Side-chain replacements in a minibinder against a Hyphomicrobiales adenylate cyclase

A tyrosine on a β-strand was the most distinctive residue of the site studied on this target, an adenylate cyclase from Hyphomicrobiales (possibly a single domain of the enzyme). It lay among hydrophobic strand residues, beside a helix bearing leucines, a histidine and acidic side chains. All structures and binding effects described here were computed, and none was measured in the laboratory.

Target sequence: MPFEIERKFLVAGDGWRVDADSGSIIRQAYLANTGKMSLRIRTRDSRATLTMKSAGMGISRLEFEYDIPLDHATALMELREGSIIEKRRHLLPWYGLTWEIDVFQGENDGLVVAEIELPHEDHGFPLPSWIGAEISGDPRYSNASLCKRPFSRWGEAPAGERVADPEM

Starting binder, 74 residues: SERRRRILRRLARDVLGDDGDEVLDRAERLPDMSPEERLEFFVEVSSRRPRPGRSPPEPLILGAVLEVVFLAEQ

Predicted starting complex, target first:
């Protein structure tokens, strides 16, 4: 249904690993990524999808997501604009919610981000000791931005550091 | 580029069989087409029957990919 409310944080320790699952590998890339139009390829757990969003292109203004053959996804990623996002996503149950902890690889190696989806904006939950700075409002950490300027090009910013800033 | 053409030709052939070559040749002209001609191209490709064993939305997906790839380099 229609809307996700989520908060996003840097991860400042390894404490989450004890209770998290083993994770699944996500690879994704964009064939187009203009803010008004995007065409994304994603693979996860042997499935591949293509997601289209458009506002004013030559196709209708629609949002579509299709399963596509994995070999087509692999080939289309060769035509990508920007870098491939590679990450392992771990799930961790937490007070009736679920953390999604993404351990990035490849050109974003060293970046670890935790996201938690909330049923409403004022839903309270305890913050774990391994949580670092909140980055919900920092667009540099979005998948779309990381494809254009991967973490490896931000300079030396240690993963999970509480005051972590891309300029470290 | 020749690498882009090779990849797209393989995809087009996987979806449409021998018709894929003709569709790709027409798609290379998308930058020269009017908005109306681009829409007609998309509608025509989307309505083609996929090769046996392929899923029904694959021609629509192919048409969208071709539009994006050839027009995004403008």
């Amino acid at each position: 249904m229609p809307f996700e409310i989520e908060r996003k944080f840097l991860v400042a320790g390894d404490g989450w690993r004890v209770d998290a699952d083993s994770g699944s590998i996500i690879r994704q890339a964009y064939l187009a990524n203009t803010g008004k139009m995007s065409l994304r390829i994603r693979t996860r757990d042997s499935r591949a999808t293509l997601t289209m969003k458009s506002a004013g292109m030559g196709i209708s203004r629609l949002e579509f997501e299709y399963d596509i053959p994995l070999d087509h996804a692999t080939a289309l990623m060769e035509l990508r604009e920007g870098s491939i996002i590679e990450k392992r996503r771990h799930l961790l149950p937490w007070y009736g919610l679920t953390w999604e902890i993404d351990v990035f690889q490849g050109e974003n190696d060293g970046l670890v981000v935790a996201e938690i989806e909330l049923p409403h904006e004022d839903h309270g939950f305890p913050l774990p000791s391994w949580i670092g700075a909140e980055i919900s409002g920092d667009p540099r950490y979005s998948n779309a931005s990381l494809c254009k300027r991967p973490f490896s090009r931000w300079g030396e910013a240690p993963a999970g550091e509480r005051v972590a800033d891309p300029e470290m | 580029s020749e690498r882009r053409r090779r990849i797209l030709r393989r995809l087009a052939r996987d979806v449409l069989g021998d018709d894929g070559d003709e569709v790709l040749d027409r798609a290379e002209r998308l930058p020269d087409m009017s908005p109306e001609e681009r829409l007609e191209f998309f509608v025509e490709v989307s309505s083609r029957r996929p090769r046996p064993g392929r899923s029904p939305p694959e021609p629509l997906i192919l048409g969208a990919v071709l539009e994006v790839v050839f027009l995004a380099e403008q």

The binder met the target with its first helix, which lay along the target helix from D71 to L79, and its fourth, which covered the strand surface between target Y66 and L31. Each trial was compared with the parent sequence, meaning the best design up to that point. Replacements always refer to the binder.

Trial 1 tested A64→S in the fourth helix, where the alanine had only grazed target M52. The replacement was predicted to be tolerated, and the parent sequence stayed unchanged. Serine grazed M52 in the same way, suggesting that one small side chain served about as well as another. Elsewhere, binder D14 lost its hydrogen bond to target H72, and binder P57 its contact with target Y66, at no evident net cost.

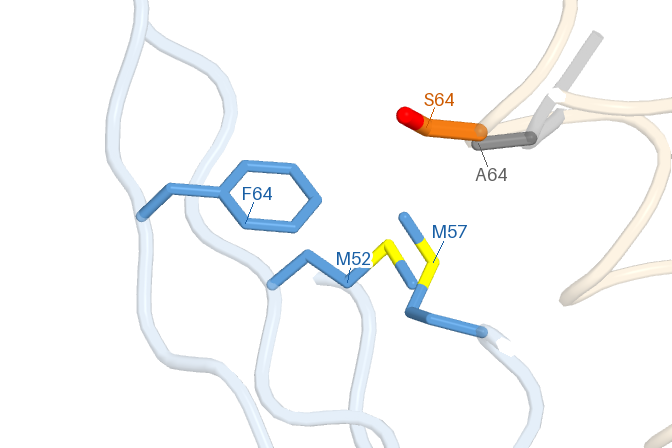
A64→S with target M52, M57 and F64, showing the old side chain in gray, the new one in orange and target residues in blue. Dashes in these pictures mark polar contacts in a single prediction; the text counts only contacts that most of the models share.

Trial 2 combined R4→L/P57→A. In the first helix, R4 had rested against target L79, while P57, early in the fourth, had lain against target Y66. Predicted binding was far weaker, and the pair was discarded. The model could not place the binder reliably, so there were no new contacts to read. Alanine may have offered the tyrosine too little surface, or branched leucine may have fitted poorly where arginine had been, but the two effects could not be separated.

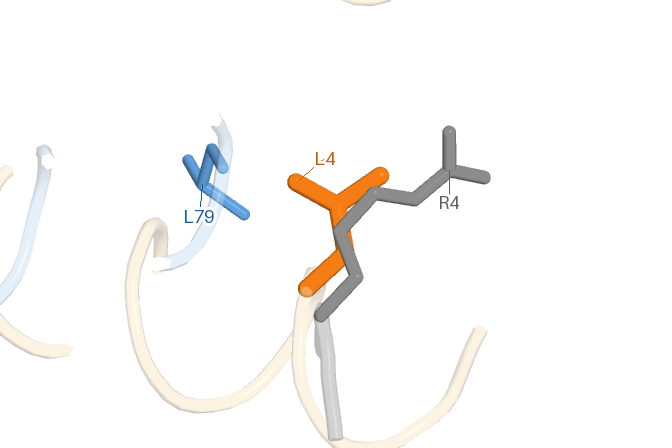
R4→L with target L79.

Trial 3 introduced V43→A in the third helix, at a position with no consistent contact with the target. This design came out ahead in the prediction and became the parent sequence. The alanine also stayed clear of the target, so contacts did not explain the gain. Alanine favors helices more than valine does, and an effect on the binder's own fold was one possibility.

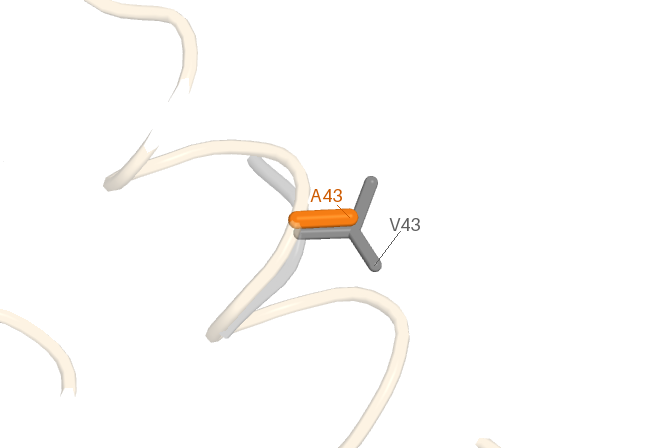
V43→A, with no target residue near enough to be drawn.

Trial 4 made the replacement V68→W in the fourth helix, where valine had nestled among target L31, A32, M37 and L39. Tryptophan was predicted to be severely damaging and was not kept. No dependable bound arrangement emerged. Although the surroundings were hydrophobic, the large, rigid indole ring probably needed more room than they offered.

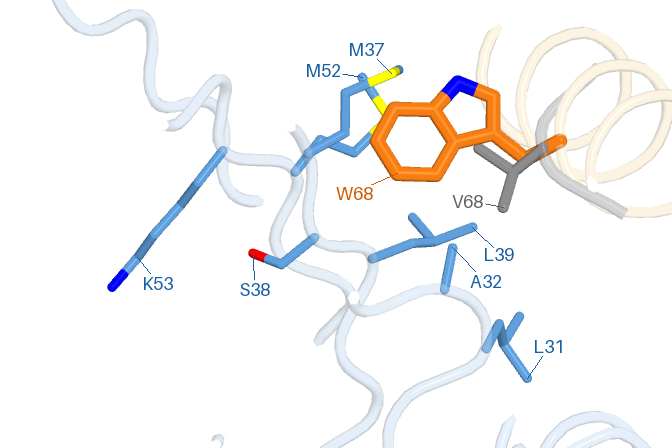
V68→W with target L31, A32, M37, S38, L39, M52 and K53.

Trial 5 altered the first helix with R10→N/D14→I. R10 had brushed target A75, and D14 had hydrogen-bonded to target H72 while sitting near the like charge of target D71. The variant fell far behind in the prediction and was dropped. Its position on the target was uncertain. Isoleucine removed a potential repulsion but could not form the hydrogen bond, and asparagine removed a positive charge near an acidic surface. Either loss might have contributed.

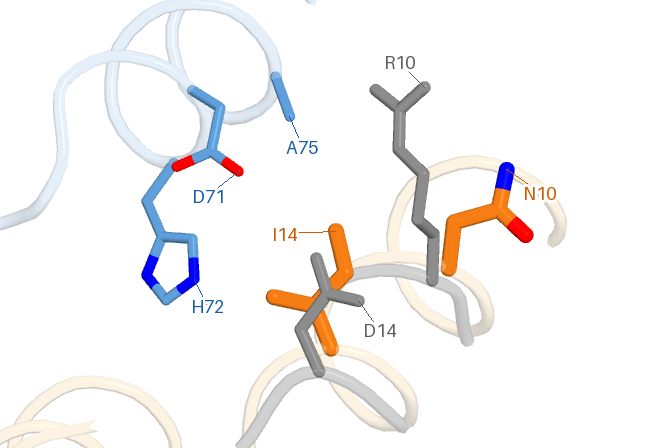
R10→N/D14→I with target D71, H72 and A75.

Trial 6 examined R4→M, replacing the arginine that leaned on target L79. Predicted binding was essentially unchanged, and the parent sequence kept its arginine. Methionine maintained the contact with L79, which suggested that a long, flexible side chain sufficed and the charge was dispensable. Whether leucine was acceptable here remained unresolved.

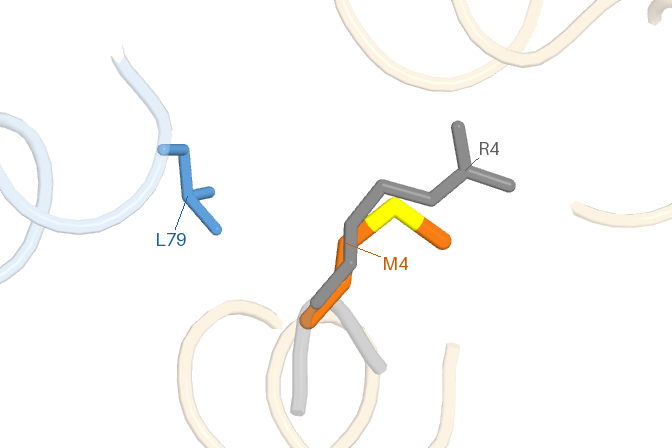
R4→M with target L79.

Trial 7 paired L11→I/D14→N in the first helix. L11 had been seated against target H72 and L76, next to the hydrogen bond from binder D14 to that histidine. Together the replacements were predicted to impair binding greatly, and neither was retained. The model gave no trustworthy complex. Both were chemically conservative, but isoleucine branches closer to the backbone than leucine, and asparagine lacks the charge of aspartate. The region around target H72 therefore appeared sensitive to shape, charge or both.

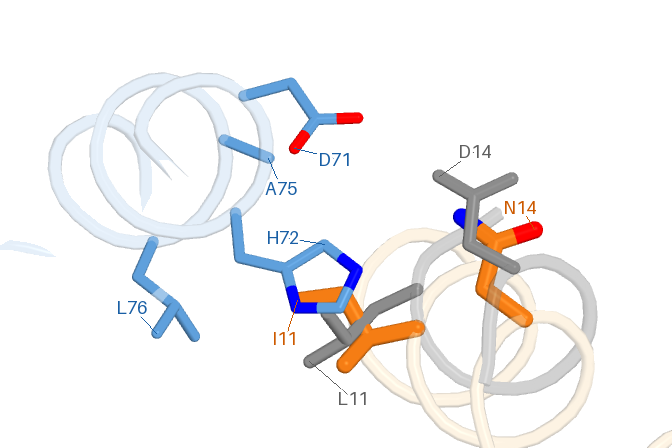
L11→I/D14→N with target D71, H72, A75 and L76.

Trial 8 tested L60→S in the fourth helix, where leucine had lain against the ring of target Y66. The design came out behind in the prediction and was set aside. Serine hardly reached the tyrosine. Binder P57 also shifted from Y66 to target P69 and H72, and binder V68 lost its contact with target L31. A small polar side chain probably gave too little nonpolar surface to hold the helix in place over the ring.

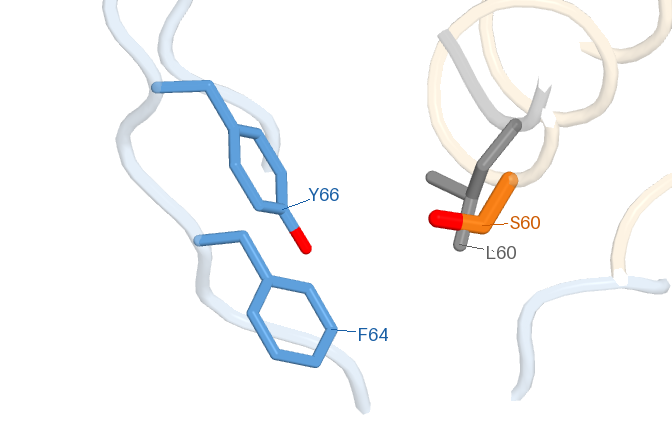
L60→S with target F64 and Y66.

Trial 9 changed neighboring turns of the fourth helix with A64→L/V68→A. In the parent sequence, A64 contacted target M52, and V68 sat among target L31, A32, M37 and L39. The combination was predicted to be advantageous, and both replacements were carried forward. L64 made light contact with target L39, L50, M52 and Y66, while A68 lightly touched target L31, A32 and L39. Moving bulk from position 68 to 64 may have matched the hydrophobic strand surface better, consistent with the apparent lack of room for tryptophan at 68. Neither replacement was tested alone, so the gain belonged to the pair.

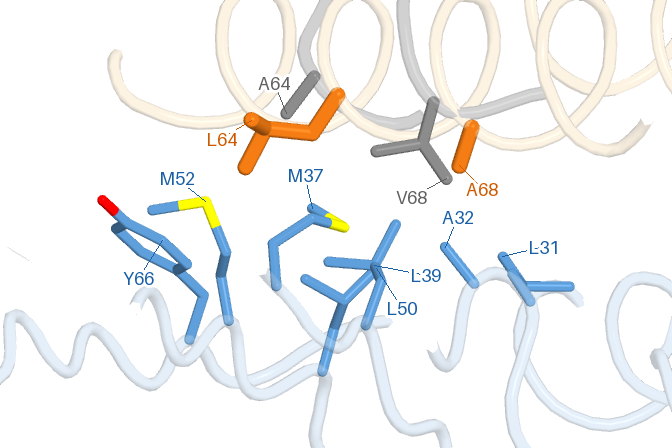
A64→L/V68→A with target L31, A32, M37, L39, L50, M52 and Y66.

Trial 10 exchanged two leucines for their isomer, L8→I/L64→I. L8, in the first helix, had contacted target L79, and L64 had skimmed target L39, L50, M52 and Y66. Predicted binding was much weaker, so both leucines stayed. I8 still met L79, I64 pressed more closely on L39, M52 and Y66, and binder R3 gained packing against target E78. However, a salt bridge that the parent formed between binder R10 and target D71 disappeared, as did the contact of binder P57 with Y66. These changes did not readily explain so large a decline, though isoleucine's branching may have disturbed how the helices sat.

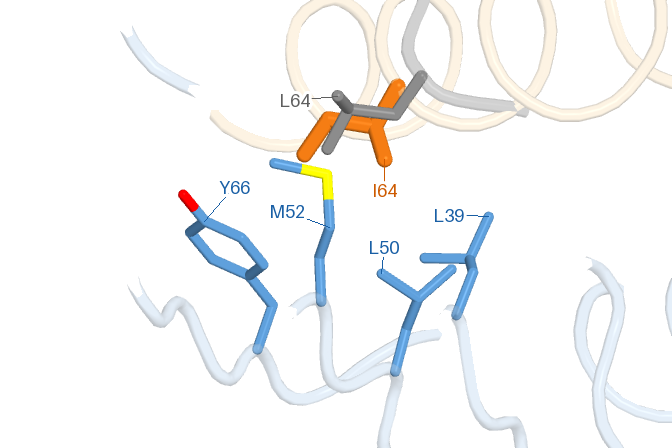
L64→I with target L39, L50, M52 and Y66.

Trial 11 combined D14→T/L64→W. D14 had both hydrogen-bonded to and rested against target H72, close to target D71, and L64 had reached lightly across the strand surface. The pair was predicted to be highly damaging and was rejected. The binder could not be positioned with confidence. Threonine may have been unable to reproduce the histidine interaction, or tryptophan may have overfilled the space that accommodated leucine.

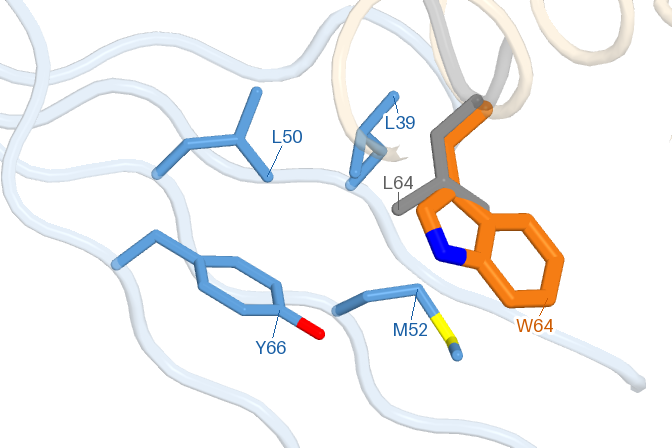
L64→W with target L39, L50, M52 and Y66.

Trial 12 introduced I61→L/A72→G in the fourth helix. I61 had spanned target Y66 and I68, whereas A72 had only brushed target E81. This variant came out behind in the prediction, leaving the parent sequence in place. L61 kept the tyrosine contact but lost target I68, G72 remained marginally near E81, and the salt bridge from binder R10 to target D71 was absent. The altered branching at 61 or the helix-loosening tendency of glycine could have been responsible.

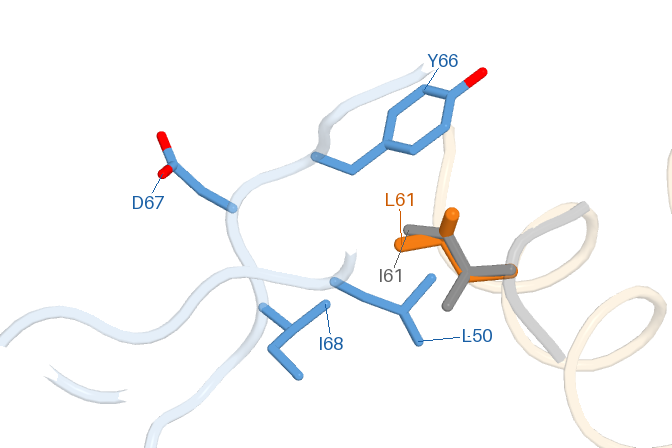
I61→L with target L50, Y66, D67 and I68.

Trial 13 tested L11→A/A72→I, replacing the leucine against target H72 and L76 and the alanine at the edge of target E81. The replacements were predicted to impair binding severely and were not adopted. No reliable placement was obtained. Alanine probably left a gap against the target helix, although added bulk at binder position 72 could also have interfered.

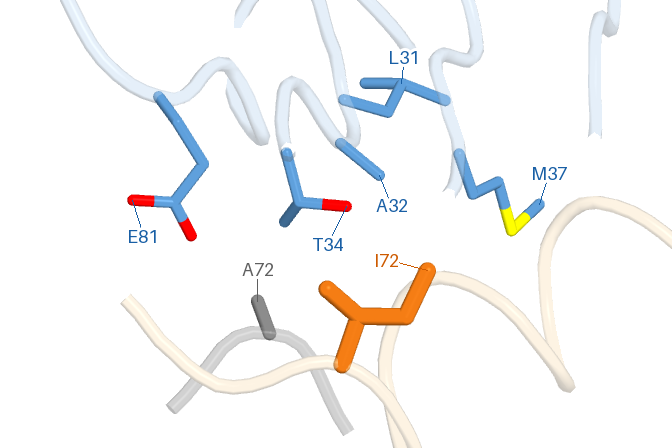
A72→I with target L31, A32, T34, M37 and E81.

Trial 14 altered the early part of the first helix with R3→V/L8→I. R3 had formed a salt bridge with target E78, and L8 had rested on target L79. The design finished far behind in the prediction and was discarded. Its bound geometry was too uncertain to interpret. Valine could not form the salt bridge, and both new residues were β-branched, which tends to disfavor helices. L8→I had also been part of the large decline in trial 10, making it a suspect without isolating it.

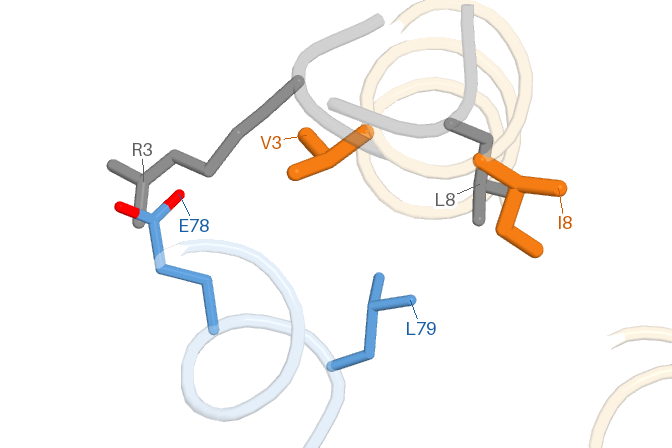
R3→V/L8→I with target E78 and L79.

Trial 15 changed both ends of the fourth helix with P57→E/E73→N. P57 had lain against target Y66, and E73 had made no lasting target contact. The pair was predicted to improve binding and entered the parent sequence. E57 preserved the tyrosine contact, presumably through its methylene groups, showing that proline was not required. N73 now lay against target E81. Removing a negative charge may have allowed this approach to the glutamate, though the contribution of each replacement was unknown.

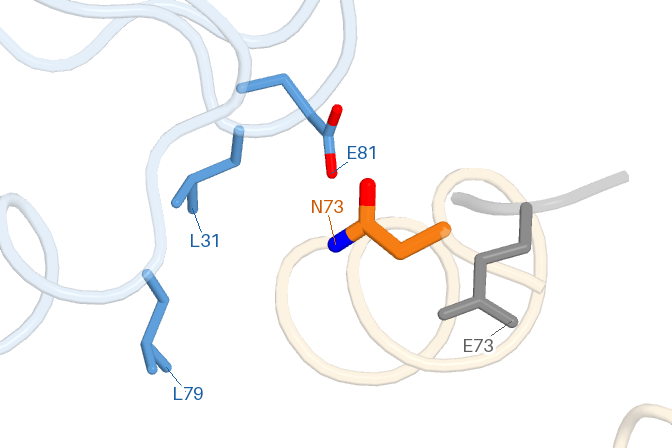
E73→N with target L31, L79 and E81.

Trial 16 paired L24→F/E58→M. L24, in the second helix, had no regular contact with the target, and E58, in the fourth, had grazed target H72. Predicted binding was weaker, and the pair was not kept. F24 stayed away from the target, while M58 settled against target P69. Binder N73 lost its contact with target E81, and binder D14 moved away from target D71. The new hydrophobic contact may have come with a less favorable shift of the binder, or phenylalanine may have affected its fold.

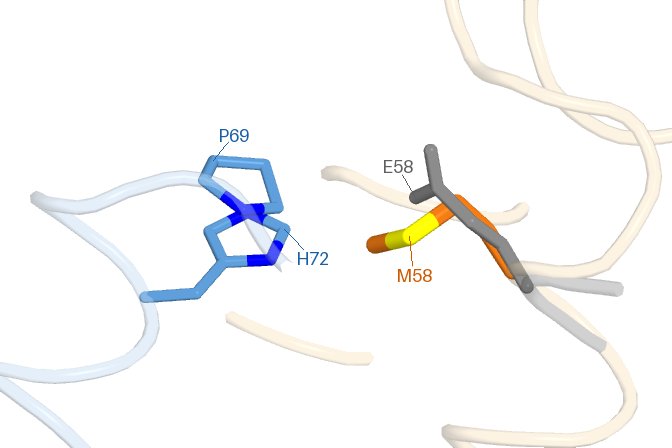
E58→M with target P69 and H72.

Trial 17 tested R48→M/I61→V. R48 lay in a loop without stable target contacts, and I61 bridged target Y66 and I68. The combination was predicted to be tolerated, with no clear gain, so the parent sequence stood. M48 remained off the interface, and V61 kept both contacts. Since leucine had lost target I68, the β-branching shared by valine and isoleucine may have mattered more than length at this position.

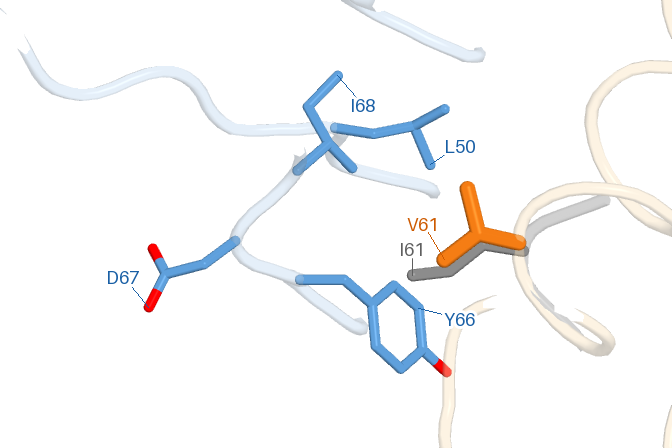
I61→V with target L50, Y66, D67 and I68.

The best design overall came from trial 15 and carried V43→A/P57→E/A64→L/V68→A/E73→N. Its predicted binding was far stronger than that of the starting binder, and its interface was modelled with confidence.

Final binder: SERRRRILRRLARDVLGDDGDEVLDRAERLPDMSPEERLEFFAEVSSRRPRPGRSPEEPLILGLVLEAVFLANQ

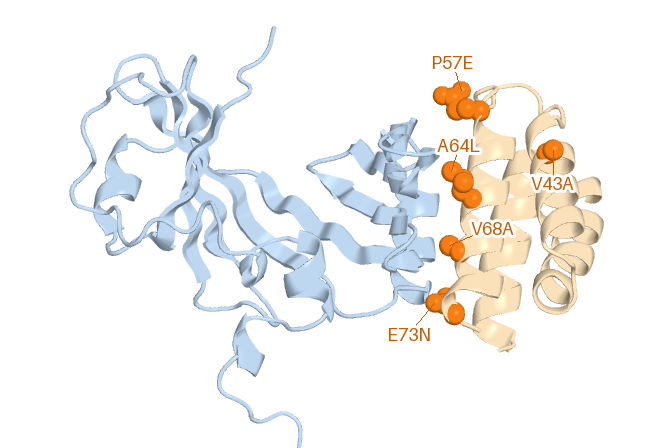
The final complex, with the target in pale blue, the binder in pale orange and side chains that differ from the start as orange spheres.

Along the target helix, the predictions favored keeping the binder's original residues: R3 paired with target E78, I7 against target A75, E78 and L79, L8 against target L79, and L11 and D14 around target H72. Every variant that changed binder position 3, 8, 11 or 14 fell far behind, although each carried a second replacement. Position 4 accepted a long, flexible side chain, either arginine or methionine.

Over the strands, the predictions favored hydrophobic side chains of fitted size. Target Y66 was covered by binder E57, L60 and a β-branched residue at 61. Leucine at 64 combined with alanine at 68 suited the surface around target L39 and L31, with binder V65 touching target L31 and L76. Neutral N73 beside target E81, introduced together with E57, and alanine at 43, away from the interface, were also favored. The predictions argued most directly against tryptophan at 68 and serine at 60 and, on evidence from paired replacements, against isoleucine or tryptophan at 64 and swapping the first helix's contacting leucines for isoleucine.